# Swapping side chains on a minibinder for a STAS domain protein

The target is a STAS domain-containing protein from Intrasporangiaceae.

Target sequence: MTAIDESATYARSTTLREASLTQDLLGLRSTVADVLLSHAGRVVVDVSDLDRPSSSAVAALLWAKRSCARAGVEFEVRGARTSNRDVLRRCGLRLGDGGRQ

Starting minibinder: MLSKKNRKKLKKILKKMKKKYPNMTDEIIEMILNDEELTKDFLKAVIIYEDGIEDKEDLKDILEVLKELE

Folding the sequences together gives this model.
Amino acid sequence: MTAIDESATYARSTTLREASLTQDLLGLRSTVADVLLSHAGRVVVDVSDLDRPSSSAVAALLWAKRSCARAGVEFEVRGARTSNRDVLRRCGLRLGDGGRQ
Amino acid sequence: MLSKKNRKKLKKILKKMKKKYPNMTDEIIEMILNDEELTKDFLKAVIIYEDGIEDKEDLKDILEVLKELE
């Protein structure tokens, strides 16, 4: 039993960091493409390393949200600091930290 | 459904942001220019952060674009 039971429902995650945002955008596009092609999983973007989301980072997140929505793929932002959650939510992003951090 | 005037204002706003944020890529700018819902949410974020607002003229341009999209 065991070893495979998480792969079908597993979140495909990637990380955005301000210092490497251009490179991380490539990873984000790859992650989204993989989920769309495989029809398996959902997309999660970890922003825990962002001190304050820049407008560039927000634009990348919004792009990913809309790309997933057009394909019927679930999308969430994980790891947002508590001080940033309101602004990200007001920008239209769905925060997936189940609880509150 | 932006007017030609306000589309030019939006492009000007995004050009200034590209200069301020080297990681604001042409690809991201294109996505914004082609999606009014993304534009509205993005401009609200710019106002909330006061990002790229250097003077009263910049804020006026942002508000005019956002008002027309509403």

Every structure and outcome here is a computed view of the interface, not a laboratory measurement.

## M31R+L38Y+D51P

True or false: M31R+L38Y+D51P weakens binding to the target.

Prediction: True, binding weakens. The swaps put a charge in the binder's second helix, an aromatic ring in its third and a proline in a loop. Neither this mutant nor the starting design docks reliably, so contacts cannot explain the decline. The starting design stays.

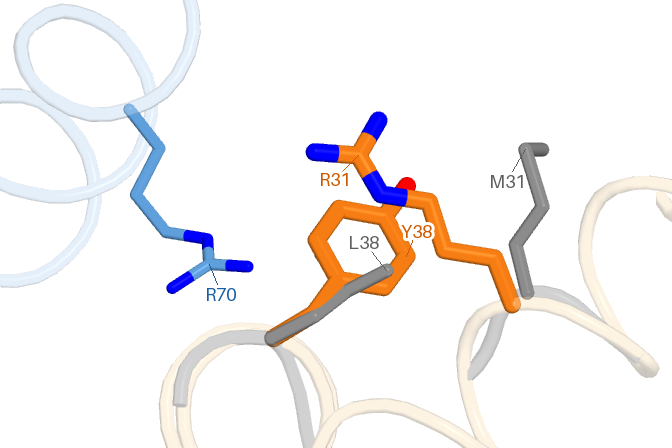
L38Y and M31R near target R70, with the old binder laid onto the new pose, old side chains gray, new ones orange and the target blue. Dashes in these pictures mark polar contacts in a single prediction; the discussion ignores those that don't recur across predictions.

## Y21N

Does Y21N favor binding or disfavor it?

Prediction: It favors it, strongly. With a small amide replacing this loop tyrosine, the binder takes up a well-defined position, and its N21 hydrogen-bonds to target S56. That bond may help seat the loop, though there are no trustworthy earlier contacts to compare. This becomes the best design so far.

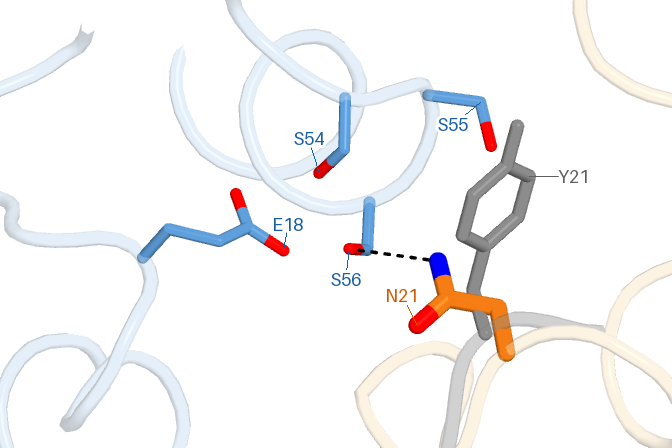
Y21N beside target E18, S54, S55 and S56.

## N21Y+E37D+Y49M

Judge the N21Y+E37D+Y49M mutant: does binding drop?

Prediction: No, it climbs. In the binder's third helix, D37 rests against target R66 as E37 did, and adds a salt bridge. Flexible M49 settles against target S55 and V58, whereas Y49 lay on V58, V87 and C91.

The restored Y21 only grazes target S55, but the backbones of binder N23 and M24 take over hydrogen bonding to target S56. Binder D41 replaces D35 as a partner for target R66, and binder D51 loses its bond to the target's S55 backbone.

This is now the best design so far. It differs from the start only by E37D+Y49M, so that pair improves the prediction without help from N21.

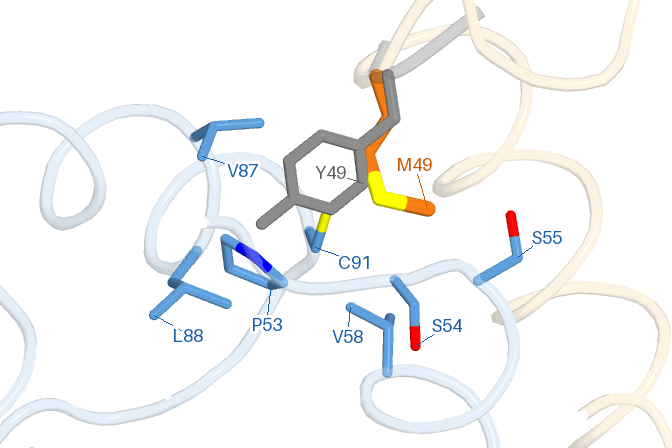
Y49M among target residues including S55, V58, V87 and C91.

## D37N

True or false: D37N loosens the binder's hold.

Prediction: False; binding barely shifts. The neutral amide still leans on target R66 but gives up the salt bridge. That bridge seems dispensable, perhaps because binder D41 also pairs with this arginine. The design keeps D37.

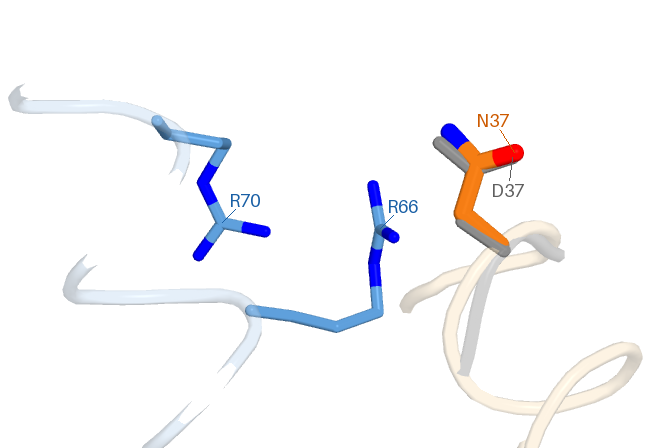
D37N next to target R66 and R70.

## F42L+A45S+I48V

Does F42L+A45S+I48V favor binding or disfavor it?

Prediction: It disfavors it heavily. In the best design so far, these third-helix residues all meet the target: F42 at S55 and A59, A45 at C91, and I48 at R90 and C91. The mutant has no dependable placement. Smaller side chains at 42 and 48 and a hydroxyl at 45 plausibly spoil a close, nonpolar fit, though their effects cannot be separated.

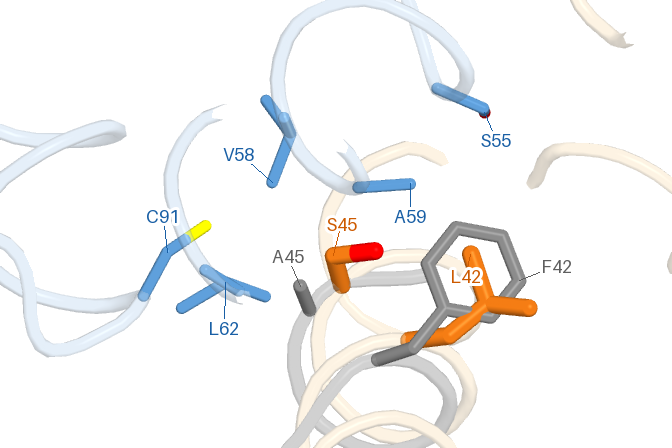
F42L and A45S overlaid on the earlier pose, near target S55, A59 and C91.

## I28M+D35S+A45I

Judge I28M+D35S+A45I: does binding to the target drop?

Prediction: Yes, steeply. Before the swaps, binder I28 in the second helix sits on target L25 and S56, loop residue D35 pairs with target R70, and A45 touches target C91. Afterward, the binder's position is uncertain. A branched isoleucine may be too bulky at 45, but the other swaps could also contribute.

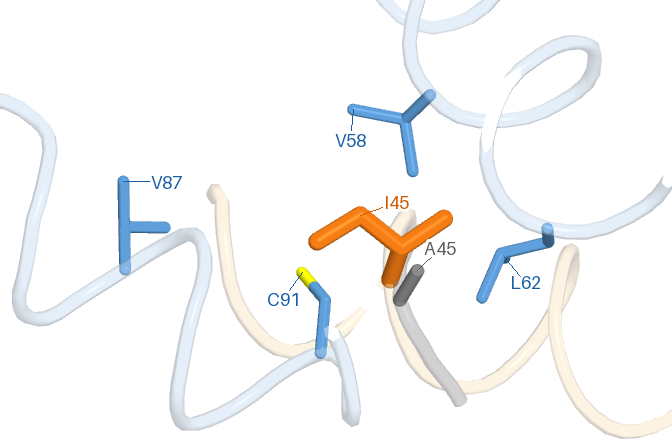
A45I overlaid on the earlier pose, with target V58, L62, V87 and C91.

## M24R+E27L+D41R

True or false: M24R+E27L+D41R makes this a weaker binder.

Prediction: True, much weaker. In the binder's loop, R24 gains a salt bridge to target E18 but lacks M24's backbone bond to target S56, and neighboring N23 loses its bonds to that glutamate. In the second helix, L27 lies against target T22, L25 and L26, forfeiting E27's salt bridge to target R29.

Binder R41 puts a positive charge beside target R66, where D41 offered a negative one. This repulsion is a likely cost, and new contacts, including a bridge from binder E30 to target R29, do not rescue the mutant.

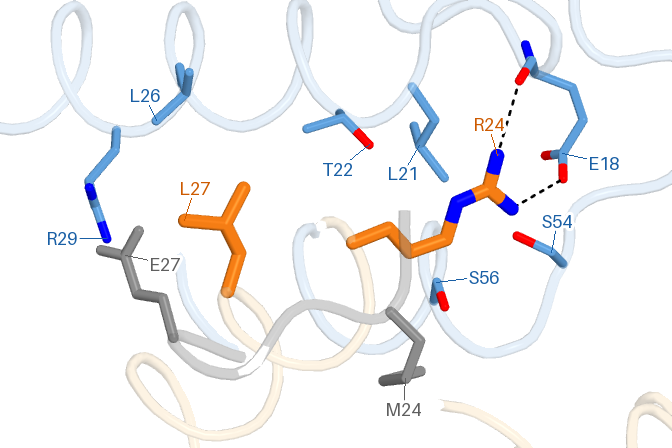
M24R and E27L near target E18, L21, T22 and R29, with the old binder laid onto the new pose.

## A45N

Does A45N favor binding or disfavor it?

Prediction: It disfavors it, by a wide margin. Asparagine keeps alanine's contact with target C91 and also reaches V58, but binder I48 comes away from that cysteine. A new salt bridge from binder D35 to target R66 fails to compensate. This lone swap shows that position 45 matters, probably because a larger, polar group fits poorly against a tight, greasy patch.

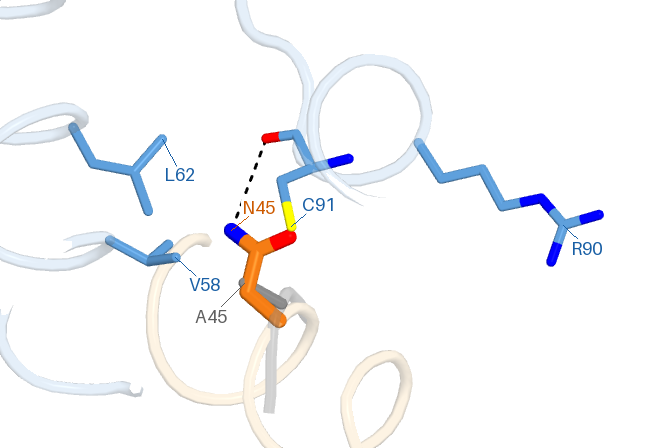
A45N facing target V58, L62, R90 and C91.

## M24Q+E27S+D37E

Judge the M24Q+E27S+D37E mutant: does binding fall?

Prediction: Yes, it falls sharply. Binder Q24 still touches target S56, but the backbone bonds to that serine from positions 23 and 24 disappear. Short S27 just brushes target L25 and loses the bridge to R29, while E37 meets target R66 without a salt bridge. The loop picks up contacts with target T22, which apparently count for less than the polar pairings lost.

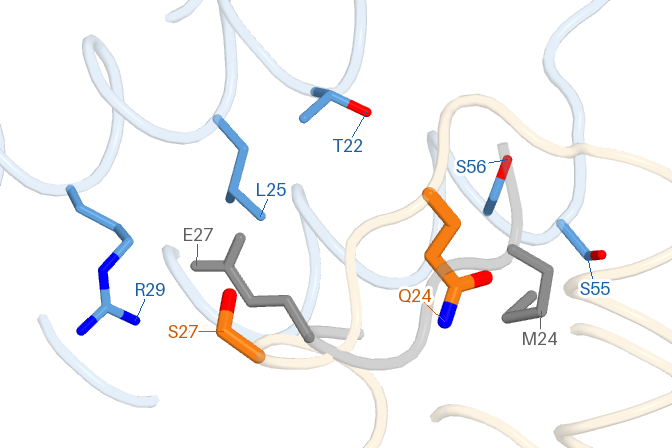
M24Q and E27S near target T22, L25, R29 and S56.

## D35N

True or false: D35N weakens binding.

Prediction: False; it stays about level. The binder's loop aspartate forms a salt bridge with target R70, whereas asparagine hardly reaches it. Meanwhile, binder M31 gains contact with target L25. Either the bridge is worth little or the new packing offsets it. D35 stays.

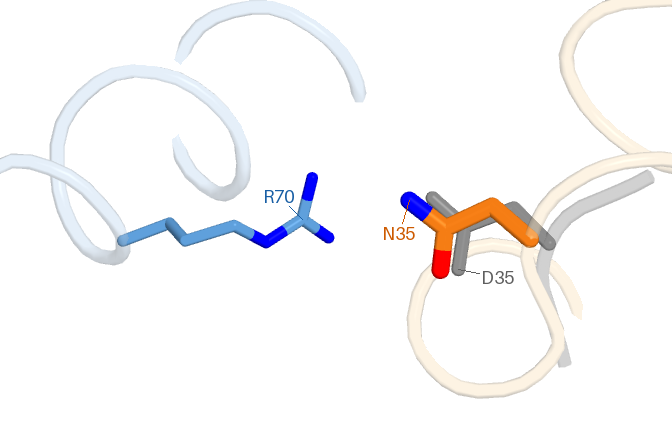
D35N beside target R70.

## M24R+A45G+M49L

Does M24R+A45G+M49L favor binding or work against it?

Prediction: It works strongly against it. Binder R24 again pairs with target E18 and gives up the backbone bond to S56, while binder N23 loses its hold on target E18 and L21. Both M24R mutants thus suggest that arginine competes with its neighbor.

Lacking alanine's methyl group, G45 scarcely meets target C91. L49 keeps methionine's contacts with target S55 and V58 and adds V87, making it the least obvious culprit, though it is not tested alone.

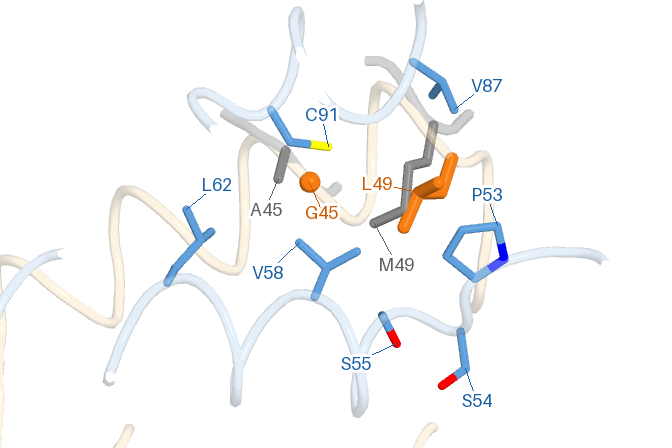
M49L and A45G near target S55, V58, V87 and C91.

## M17R+E27F+D41N

Judge M17R+E27F+D41N: does binding drop?

Prediction: Yes, a long way. M17, in the binder's first helix, only skims target S55 to begin with, but E27 and D41 form salt bridges with target R29 and R66. The mutant finds no convincing docking position. Removing these acids while adding an arginine probably makes a poor match for the target's positive side chains.

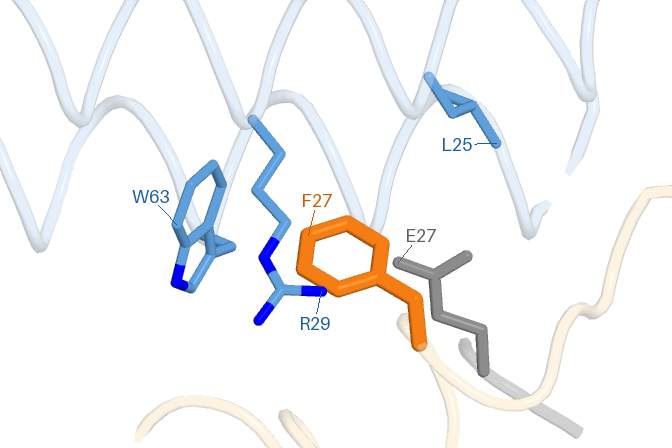
E27F with target L25, R29 and W63.

## D35Y+F42I+A45Y

True or false: D35Y+F42I+A45Y gives a weaker binder.

Prediction: True, far weaker. The swaps remove the acid facing target R70, take away the ring on target S55 and A59, and put a large ring where alanine met target C91. No clear binding arrangement remains. Since D35N is tolerated and A45N is not, crowding at 45 seems a likelier cause than the lost charge, and F42I may add to it.

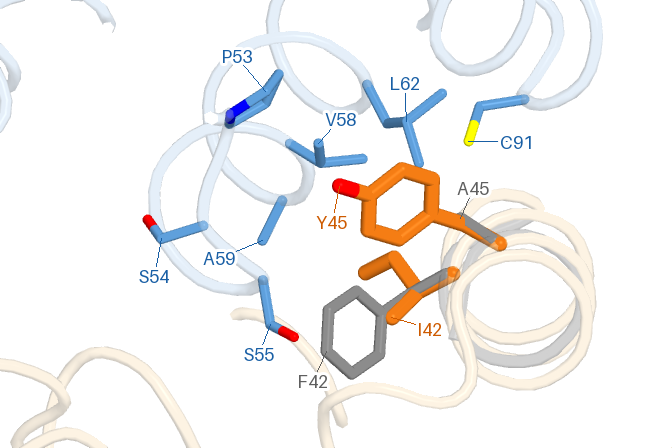
A45Y and F42I overlaid on the earlier pose, near target S55, V58, A59 and C91.

## D41E+F42S+D51E

Does D41E+F42S+D51E favor binding or disfavor it?

Prediction: It disfavors it severely. The binder can no longer be placed with confidence. Both acid swaps preserve charge but add length, at D41 against target L62 and R66 and at loop residue D51, which only grazes target S55. F42S is the most drastic change chemically, and probably leaves a gap over target S55 and A59, but it cannot be blamed alone.

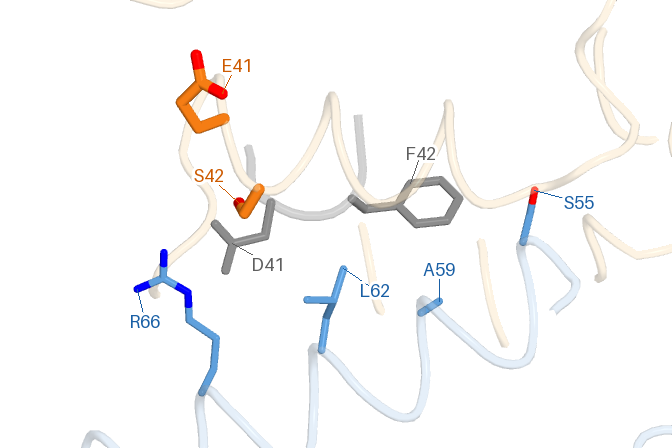
F42S and D41E overlaid on the earlier pose, with target S55, A59, L62 and R66.

## N23A

Judge the N23A mutant: does binding drop?

Prediction: Yes, dramatically. Binder N23 hydrogen-bonds to the side chain and backbone of target E18, nestles against target L21, and bonds through its own backbone to target S56. With alanine, the modelled complex becomes unreliable. A methyl group cannot replace the amide's hydrogen bonds, which suggests that asparagine anchors this loop.

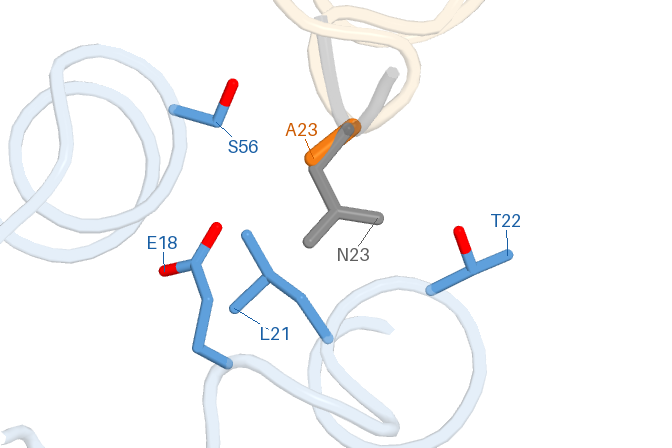
N23A overlaid on the earlier pose, near target E18, L21, T22 and S56.

## L59A

True or false: L59A weakens binding to the target.

Prediction: False; it hardly changes. This position in the binder's fourth helix makes no lasting target contact as either leucine or alanine, which probably explains the indifference. The swap is not carried forward.

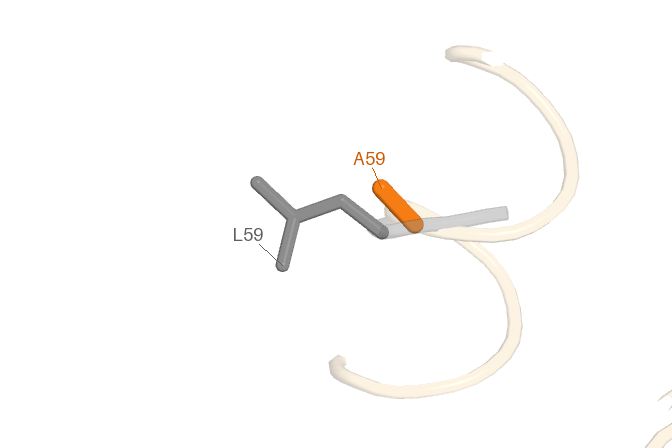
L59A, with no target residue close enough to draw.

## What this target wants from a binder

The best design overall comes from the N21Y+E37D+Y49M mutant. Its net change from the start is E37D+Y49M, and it is predicted to bind far better, with a confidently modelled interface.

Final sequence: MLSKKNRKKLKKILKKMKKKYPNMTDEIIEMILNDEDLTKDFLKAVIIMEDGIEDKEDLKDILEVLKELE

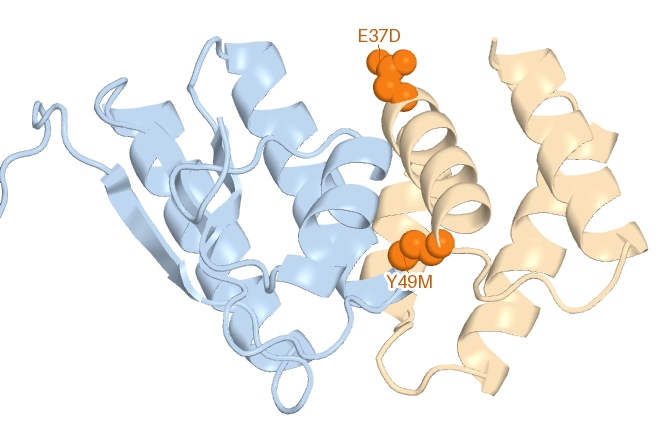
The whole final complex, with the target pale blue, the binder pale orange and the changed side chains, D37 and M49, as orange spheres.

The predictions favor a binder loop held by hydrogen bonds, with asparagine at 23 engaging target E18 and the backbones of N23 and M24 engaging target S56. Methionine is the safer choice at 24, since mutants that include arginine or glutamine there fare poorly.

They also favor a closely fitted nonpolar face. Binder I28, M31 and L38 cover target L25, L62 and W63, aromatic F42 lies over target S55 and A59, I48 meets target R90 and C91, and flexible M49 meets target S55 and V58. Position 45 appears to need alanine's small methyl group against target C91. Every mutant altering 42 or 45 does much worse, although only A45N isolates a swap.

Finally, the predictions favor acids facing the target's arginines, particularly binder E27 at R29 and binder D41 at R66, on evidence from combined swaps. The charge at either D35 or D37 can go with little predicted effect. The changes to avoid are removing the amide at 23, adding bulk or polarity at 45, shrinking F42, and placing a positive charge beside target R66.